# Side-chain changes in a nanobody against a bacterial DUF2158 protein

The starting design was a 119-residue nanobody (VHH) set against a helical surface of a bacterial DUF2158 domain-containing protein. All structures and binding outcomes here came from computational prediction, and none was measured in an experiment.

Target sequence: MANYKVGSVVRLRSGGPDMTIKSIIGKEKKMPFTLIDAAWKDKGLNDGDPICVWFEGNTSKEDGFSLDLLDLIK

Starting nanobody: QVQLQESGGGLVQAGGSLRLSCAASGSISGIVITGWYRQAPGKLRELVAAITSSGIAEYADSVKGRFTISRDNAKNTVYLQMNSLKAEDTAVYYCNALQWLGHRDYEYWGQGTQVTVSS

A model of the two together, with the target as the first chain:
């Protein structure tokens, strides 16, 4: 049921906009992804957590989220 | 605004060592990665080494075992210890920092410091 992958649409369980998974921490095993993933893990994320993108008006936004906070929409 | 100041470059004989410093000043909160790139004449700029704010380091294959990146958070300074230098290491070395401020990222570059390795 909860099959999160690049391209999946998710939302915070508390509400807010639909977001698209752009990448998954730990999925790519070569530089520069390992370094970028390490920076996200410094912020408290873990392997398997997604980096999501969405829009606020015409402005694109990006952030990482713990899977525990998300619902899969489609 | 972040300013990056490199120092420590110079002329050194093959087999020798240099230590580069990159001191960050200004609004430095949110810097997540600091690193060194280099560019030799006629070549593309390449990543040499980078380090996260927590100390996780990555290196280009060409410098592994010879170069060590480190940071001193009290001084907001990142160091590149370059040992066993070779002529192919001759380049301008640039400090680079990536800053994440919530919804917006910034990238900063130093002015560069020349490293010349003579045989």
């Amino acid at each position: 049921m909860a099959n999160y992958k690049v391209g999946s649409v998710v939302r915070l369980r508390s509400g807010g906009p639909d977001m698209t998974i752009k990448s998954i921490i730990g999925k790519e095993k070569k530089m520069p992804f390992t370094l970028i993933d390490a920076a996200w893990k410094d912020k408290g994320l873990n392997d398997g957590d997604p980096i999501c993108v969405w829009f606020e008006g015409n402005t694109s936004k990006e952030d990482g989220f713990s899977l525990d906070l998300l619902d899969l929409i489609k | 605004q972040v300013q990056l100041q490199e120092s420590g470059g110079g002329l050194v004989q093959a087999g020798g060592s240099l230590r580069l410093s990159c001191a960050a000043s200004g609004s430095i909160s949110g810097i997540v990665i600091t690193g060194w790139y280099r560019q030799a004449p006629g070549k593309l700029r390449e990543l040499v080494a980078a380090i996260t704010s927590s100390g996780i380091a990555e290196y280009a294959d060409s410098v592994k075992g010879r170069f060590t990146i480190s940071r001193d958070n009290a001084k907001n300074t990142v160091y590149l210890q370059m040992n066993s230098l070779k002529a192919e290491d001759t380049a301008v070395y640039y400090c680079n920092a990536l800053q994440w401020l919530g919804h917006r990222d910034y990238e900063y570059w130093g002015q560069g410091t020349q490293v010349t390795v003579s045989s």

Residues are numbered sequentially along each chain, without an antibody numbering scheme.

In CDR1, V32 rested on target A39 and I33 on target L35, I36 and A39. Framework residue L47 met target M31, in a loop just before the helical stretch. In CDR2, A50 lay against target L35, T52 and I56 covered target A38, and S54 hydrogen-bonded to target D42. The binder's E58 leaned on target M31 and L35 while hydrogen-bonding to T34. From CDR3, W100 sat against target A39, W40 and K43.

Each variant was made from the best design so far, called the parent, and compared with it.

## I56→L and E58→M

With I56→L and E58→M in CDR2, predicted affinity fell. The variant could not be placed reliably on the target. Methionine cannot match glutamate's hydrogen bond to target T34, and leucine reshapes the side chain that covered A38, but their effects could not be separated.

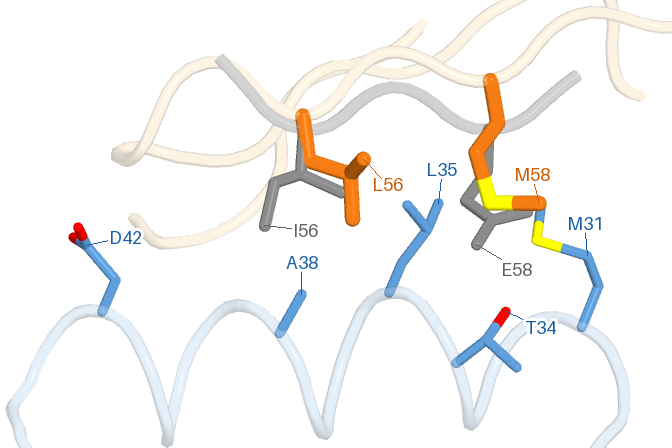
E58→M and I56→L near target M31, T34, L35, A38 and D42, with old side chains gray, new ones orange and target residues blue. Throughout, dashed lines are the polar contacts of just the one model drawn; the description keeps to bonds found in a majority of the models.

## V32→T and Y59→W

Predicted affinity was lower after V32→T in CDR1 and Y59→W in CDR2. No dependable binding mode emerged. Threonine put a hydroxyl where valine had met the methyl group of target A39, and tryptophan enlarged a residue that only grazed M31. Either may have been responsible.

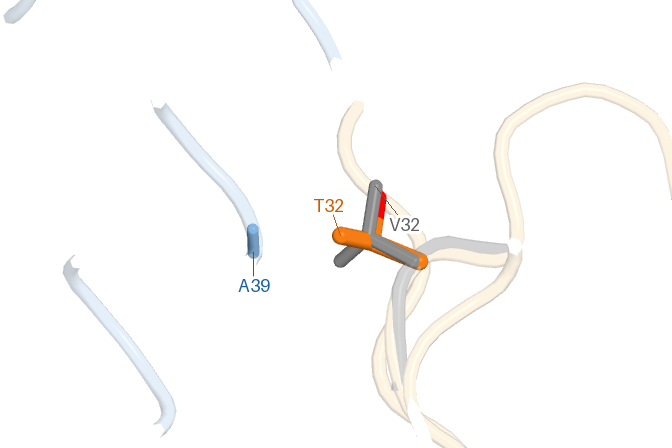
V32→T beside target A39, with the variant laid onto the parent's pose.

## G102→N

The single CDR3 change G102→N raised predicted affinity greatly. Glycine had made no lasting contact, whereas the backbone of N102 hydrogen-bonded to target K61. Its neighbors engaged too: H103 formed a backbone-to-backbone hydrogen bond with target E62 and also bonded to D63, while R104 settled against target T59.

The binder now held a target strand as well as the helix. Because glycine is unusually flexible, asparagine may have favored a loop shape suited to pairing with that strand. This variant became the parent.

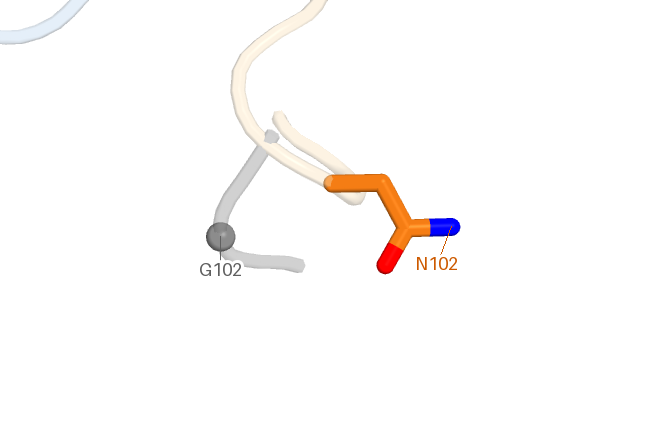
G102→N, with no target residue close enough to be drawn.

## I33→G, A50→Q, L98→P and D105→H

Computed binding went down sharply with I33→G, A50→Q, L98→P and D105→H, spread over all three CDRs. The model found no convincing pose. Glycine removed the side chain covering target L35, I36 and A39, glutamine brought polar bulk near L35, and proline may have distorted CDR3. Any benefit from removing D105's negative charge near target E62 was hidden.

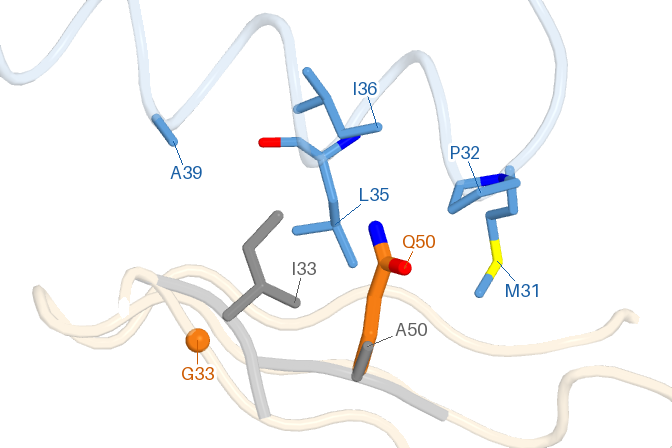
A50→Q and I33→G near target M31, P32, L35, I36 and A39, with the variant laid onto the parent's pose.

## E58→N

On its own, E58→N in CDR2 produced a large decrease in predicted affinity. Asparagine still lay against target M31 and L35 and still hydrogen-bonded to T34, so the contacts did not explain the loss. Glutamate's greater reach or its charge may have mattered.

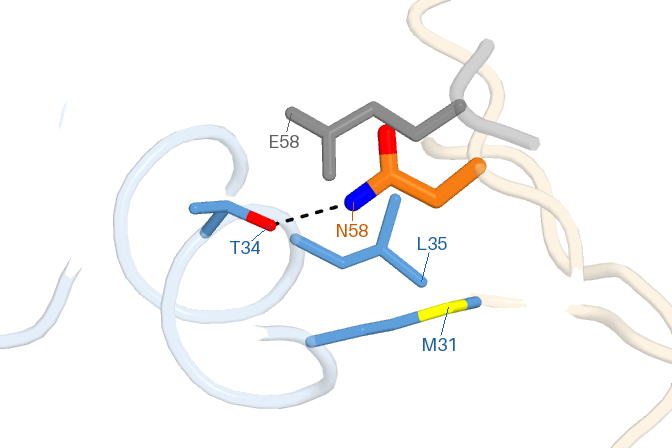
E58→N beside target M31, T34 and L35.

## S54→L and E58→R

When CDR2 received S54→L and E58→R, predicted affinity fell steeply. The variant's position on the target was uncertain. Leucine has no hydroxyl to offer target D42, and arginine reversed the charge beside T34 at a position already shown to be sensitive.

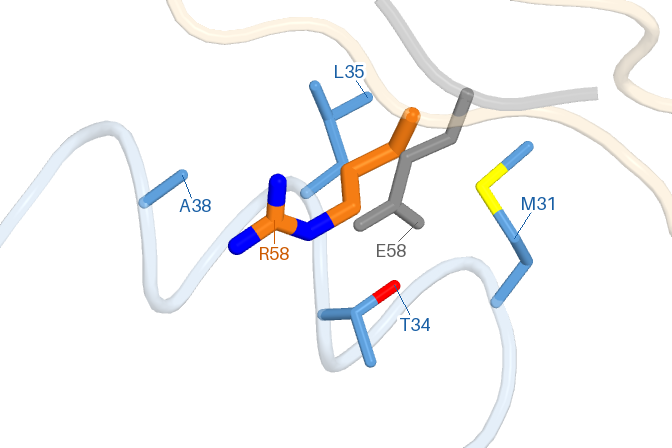
E58→R near target M31, T34, L35 and A38.

## N102→Y

Predicted affinity was far lower with N102→Y in CDR3. The backbone hydrogen bond to target K61 disappeared, and tyrosine only brushed that residue. Merely replacing glycine was therefore not enough. Asparagine's compact size, or its tolerance of unusual backbone angles, probably suited this loop.

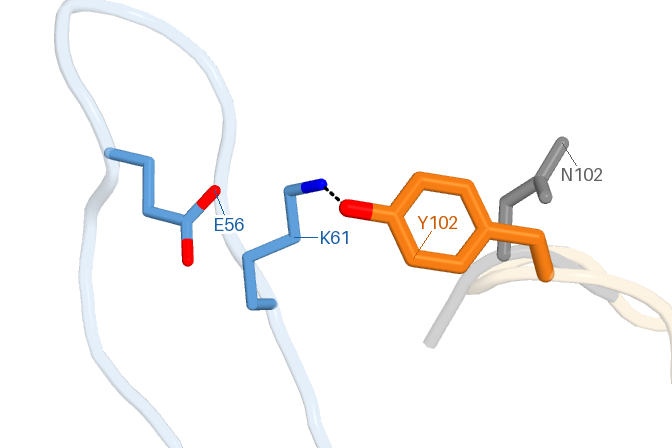
N102→Y near target E56 and K61.

## I33→V, I51→Y, T52→N and W100→F

Combining I33→V, I51→Y, T52→N and W100→F decreased predicted affinity greatly. No pose could be trusted. Valine and phenylalanine trimmed hydrophobic side chains facing the target helix. In CDR2, tyrosine added a ring where I51 had scarcely reached target L35, and asparagine made T52's contact with L35 more polar. The loss could not be assigned to one change.

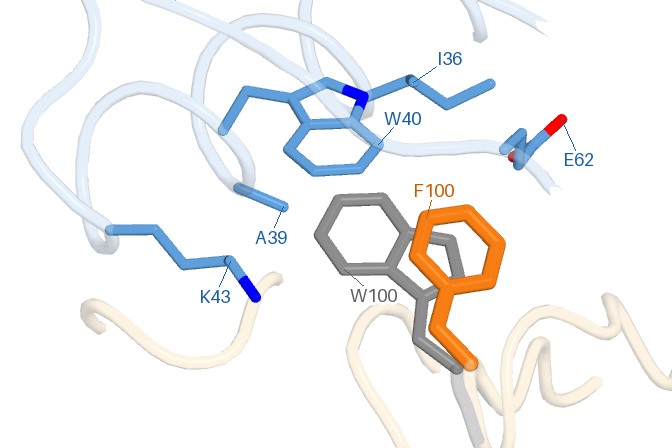
W100→F near target I36, A39, W40, K43 and E62, with the variant laid onto the parent's pose.

## I51→Y, S54→Y, E58→V and Y59→S

The CDR2 changes I51→Y, S54→Y, E58→V and Y59→S sent computed binding far down. Again the complex was poorly defined. The side chains that had hydrogen-bonded to target D42 and T34 were both replaced, a plausible cause, although the changes at the marginal positions 51 and 59 could also have disturbed the loop.

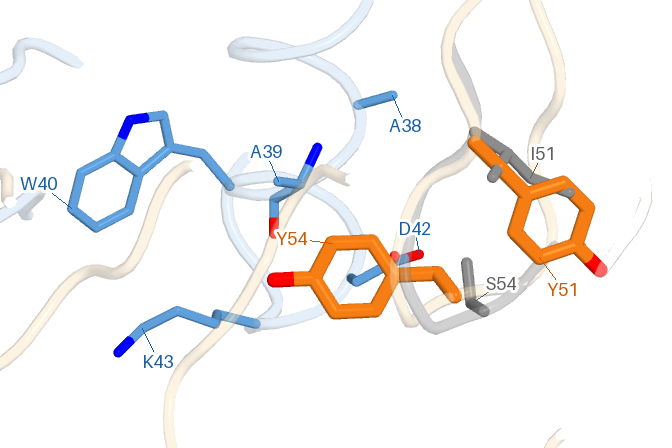
S54→Y and I51→Y, with target A38, A39, W40, D42 and K43 drawn and the variant laid onto the parent's pose.

## I56→L and D105→T

Predicted affinity rose with I56→L in CDR2 and D105→T in CDR3. D105 had held a negative charge close to target E62, also negative, and threonine replaced that likely repulsion with a hydrogen bond. Position 56 shifted its contact from target A38 to the larger L35, and the binder's L98 came to rest on target I36.

Both changes were chemically sensible, but neither was tested alone. Both were carried forward, which suggests that leucine was not the main problem in the earlier pairing with E58→M.

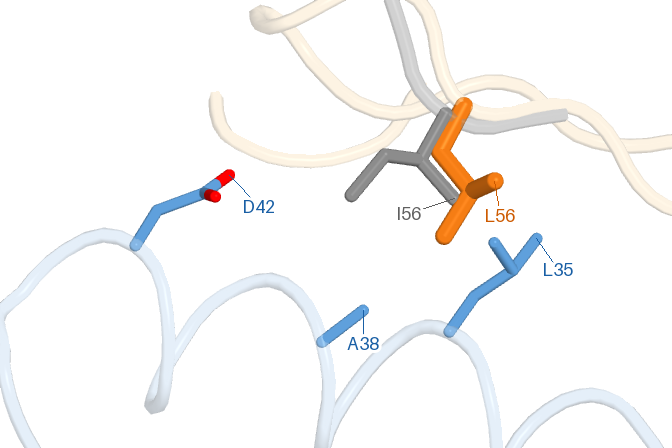
I56→L near target L35, A38 and D42.

## S54→V, Y59→P, L98→Y and R104→Y

A large fall in predicted affinity followed S54→V, Y59→P, L98→Y and R104→Y. V54 lost the hydrogen bond to target D42, and Y104 gave up arginine's contact with T59, only skimming S60 and E62. P59 still grazed target M31, and Y98 still met I36. The lost contacts pointed to positions 54 and 104, without proving either responsible.

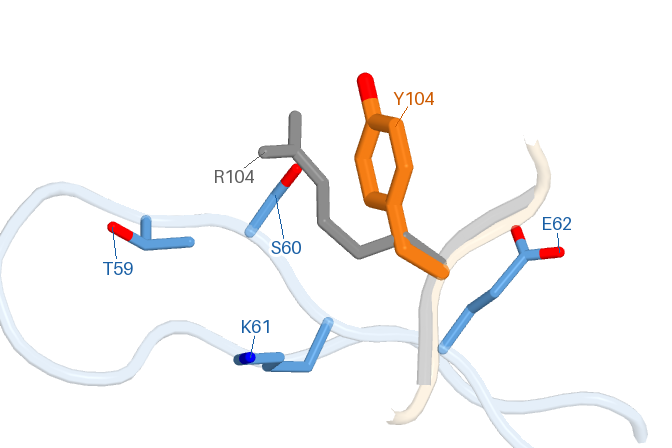
R104→Y beside target T59, S60, K61 and E62.

## I33→V, Y59→M, W100→F and H103→Q

With I33→V, Y59→M, W100→F and H103→Q, predicted affinity increased. Q103 preserved histidine's hydrogen bonds to target E62 and D63 and its contacts with W54 and K61, while also fitting against D63. F100 covered target A39, W40 and K43 as tryptophan had. V33 kept target L35 but lost I36, neighboring V32 regained A39, and M59 remained marginal at M31.

Flexible glutamine may have fitted the strand more closely, though no change was isolated. Valine and phenylalanine, earlier part of a losing combination, were evidently acceptable here. This variant became the parent.

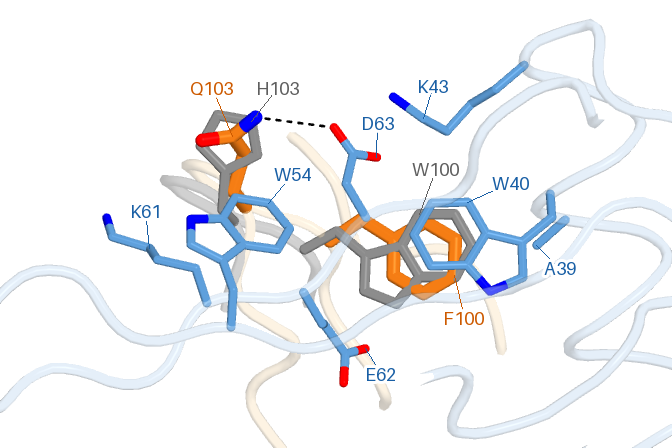
H103→Q and W100→F near target A39, W40, K43, W54, K61, E62 and D63.

## A50→V, M59→W, F100→I and R104→L

Computed binding went down greatly after A50→V, M59→W, F100→I and R104→L. The model settled on no reliable arrangement. Isoleucine removed the ring lying against target A39, W40 and K43, and leucine could not reproduce R104's hydrogen bond to the backbone of target S60. Added bulk at positions 50 and 59, near target M31, may also have contributed.

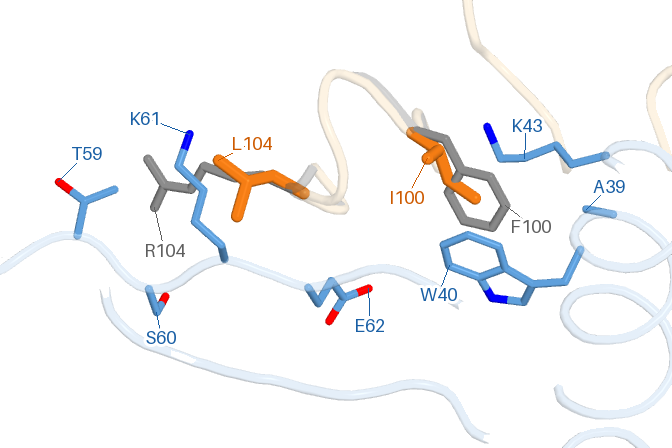
F100→I and R104→L near target A39, W40, K43 and T59 to E62, with the variant laid onto the parent's pose.

## L98→D

L98→D alone, in CDR3, left predicted affinity much lower. Leucine had rested on target I36, and with aspartate the pose became uncertain. The likely reason was the cost of stripping water from a carboxylate beside a hydrocarbon side chain that cannot bond with it.

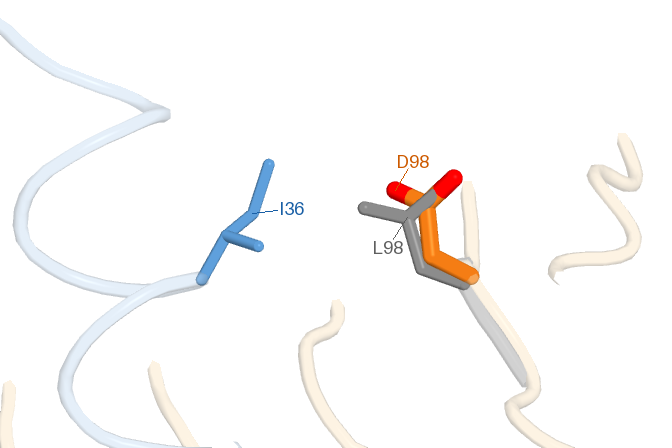
L98→D beside target I36, with the variant laid onto the parent's pose.

## V32→L, I51→F, E58→G and N102→T

Predicted affinity fell heavily with V32→L, I51→F, E58→G and N102→T. No credible pose remained. Glycine deleted the side chain spanning target M31, T34 and L35, and threonine altered the loop residue bonded to K61. Both positions had been sensitive to single changes, though the larger residues near target A39 and L35 could share the blame.

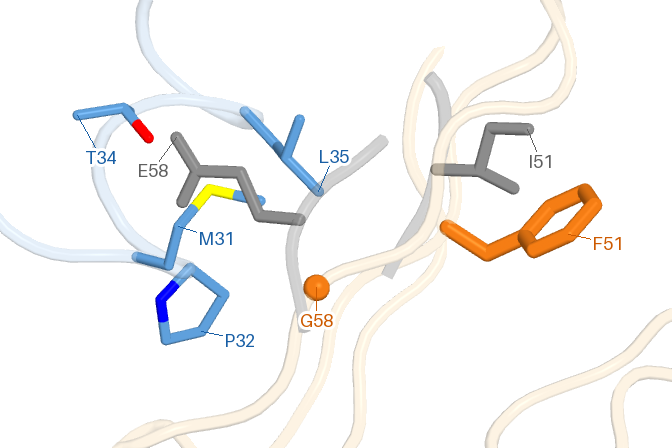
E58→G and I51→F near target M31, P32, T34 and L35.

## V33→S

The CDR1 change V33→S decreased predicted affinity sharply. Serine hardly reached target L35, which valine had covered. The binder's A50 gained contact with L35, but R104 lost its hydrogen bond to the backbone of target S60. A small polar residue probably underfilled this hydrophobic spot and let the binder shift.

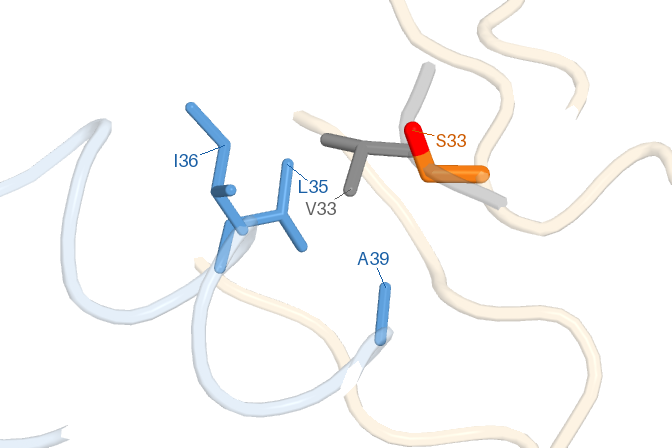
V33→S near target L35, I36 and A39.

## The resulting design

The best design carried I33→V, I56→L, Y59→M, W100→F, G102→N, H103→Q and D105→T. Its predicted affinity was far higher than that of the start, and its interface was modelled with confidence.

Final nanobody: QVQLQESGGGLVQAGGSLRLSCAASGSISGIVVTGWYRQAPGKLRELVAAITSSGLAEMADSVKGRFTISRDNAKNTVYLQMNSLKAEDTAVYYCNALQFLNQRTYEYWGQGTQVTVSS

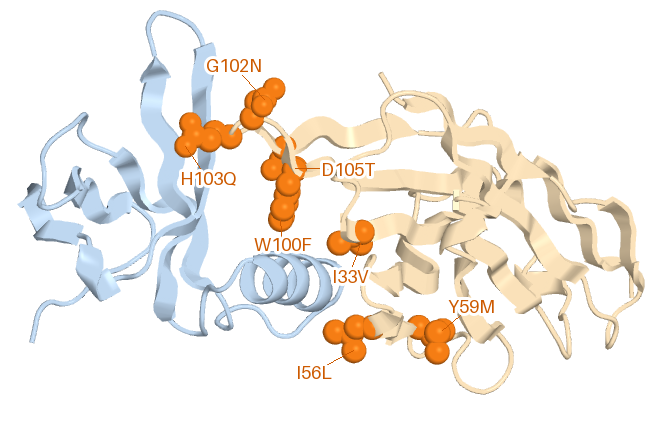
The final complex, with the target pale blue, the binder pale orange and side chains that differ from the start as orange spheres.

## What this target wants from a binder

Along the target helix, the predictions favored hydrophobic cover: binder V32 on A39, V33 and L56 on L35, L98 on I36, and an aromatic residue at 100 over A39, W40 and K43. The binder's T52 added contact with L35, and L47 covered target M31 and P32. Hydrogen bonds flanked this patch, from S54 to target D42 and from E58 to target T34. Every variant that replaced S54 or E58 had lower predicted affinity, although only position 58 was tested alone.

Along the target strand from T59 to D63, the predictions favored a polar CDR3: asparagine at 102, glutamine or histidine at 103, arginine at 104, and neutral threonine at 105 to bond with target E62.

The predictions argued against serine at 33, aspartate at 98, asparagine at 58, and glycine or tyrosine at 102. Less directly, they disfavored an acidic residue beside target E62 and aromatic rings at binder position 51.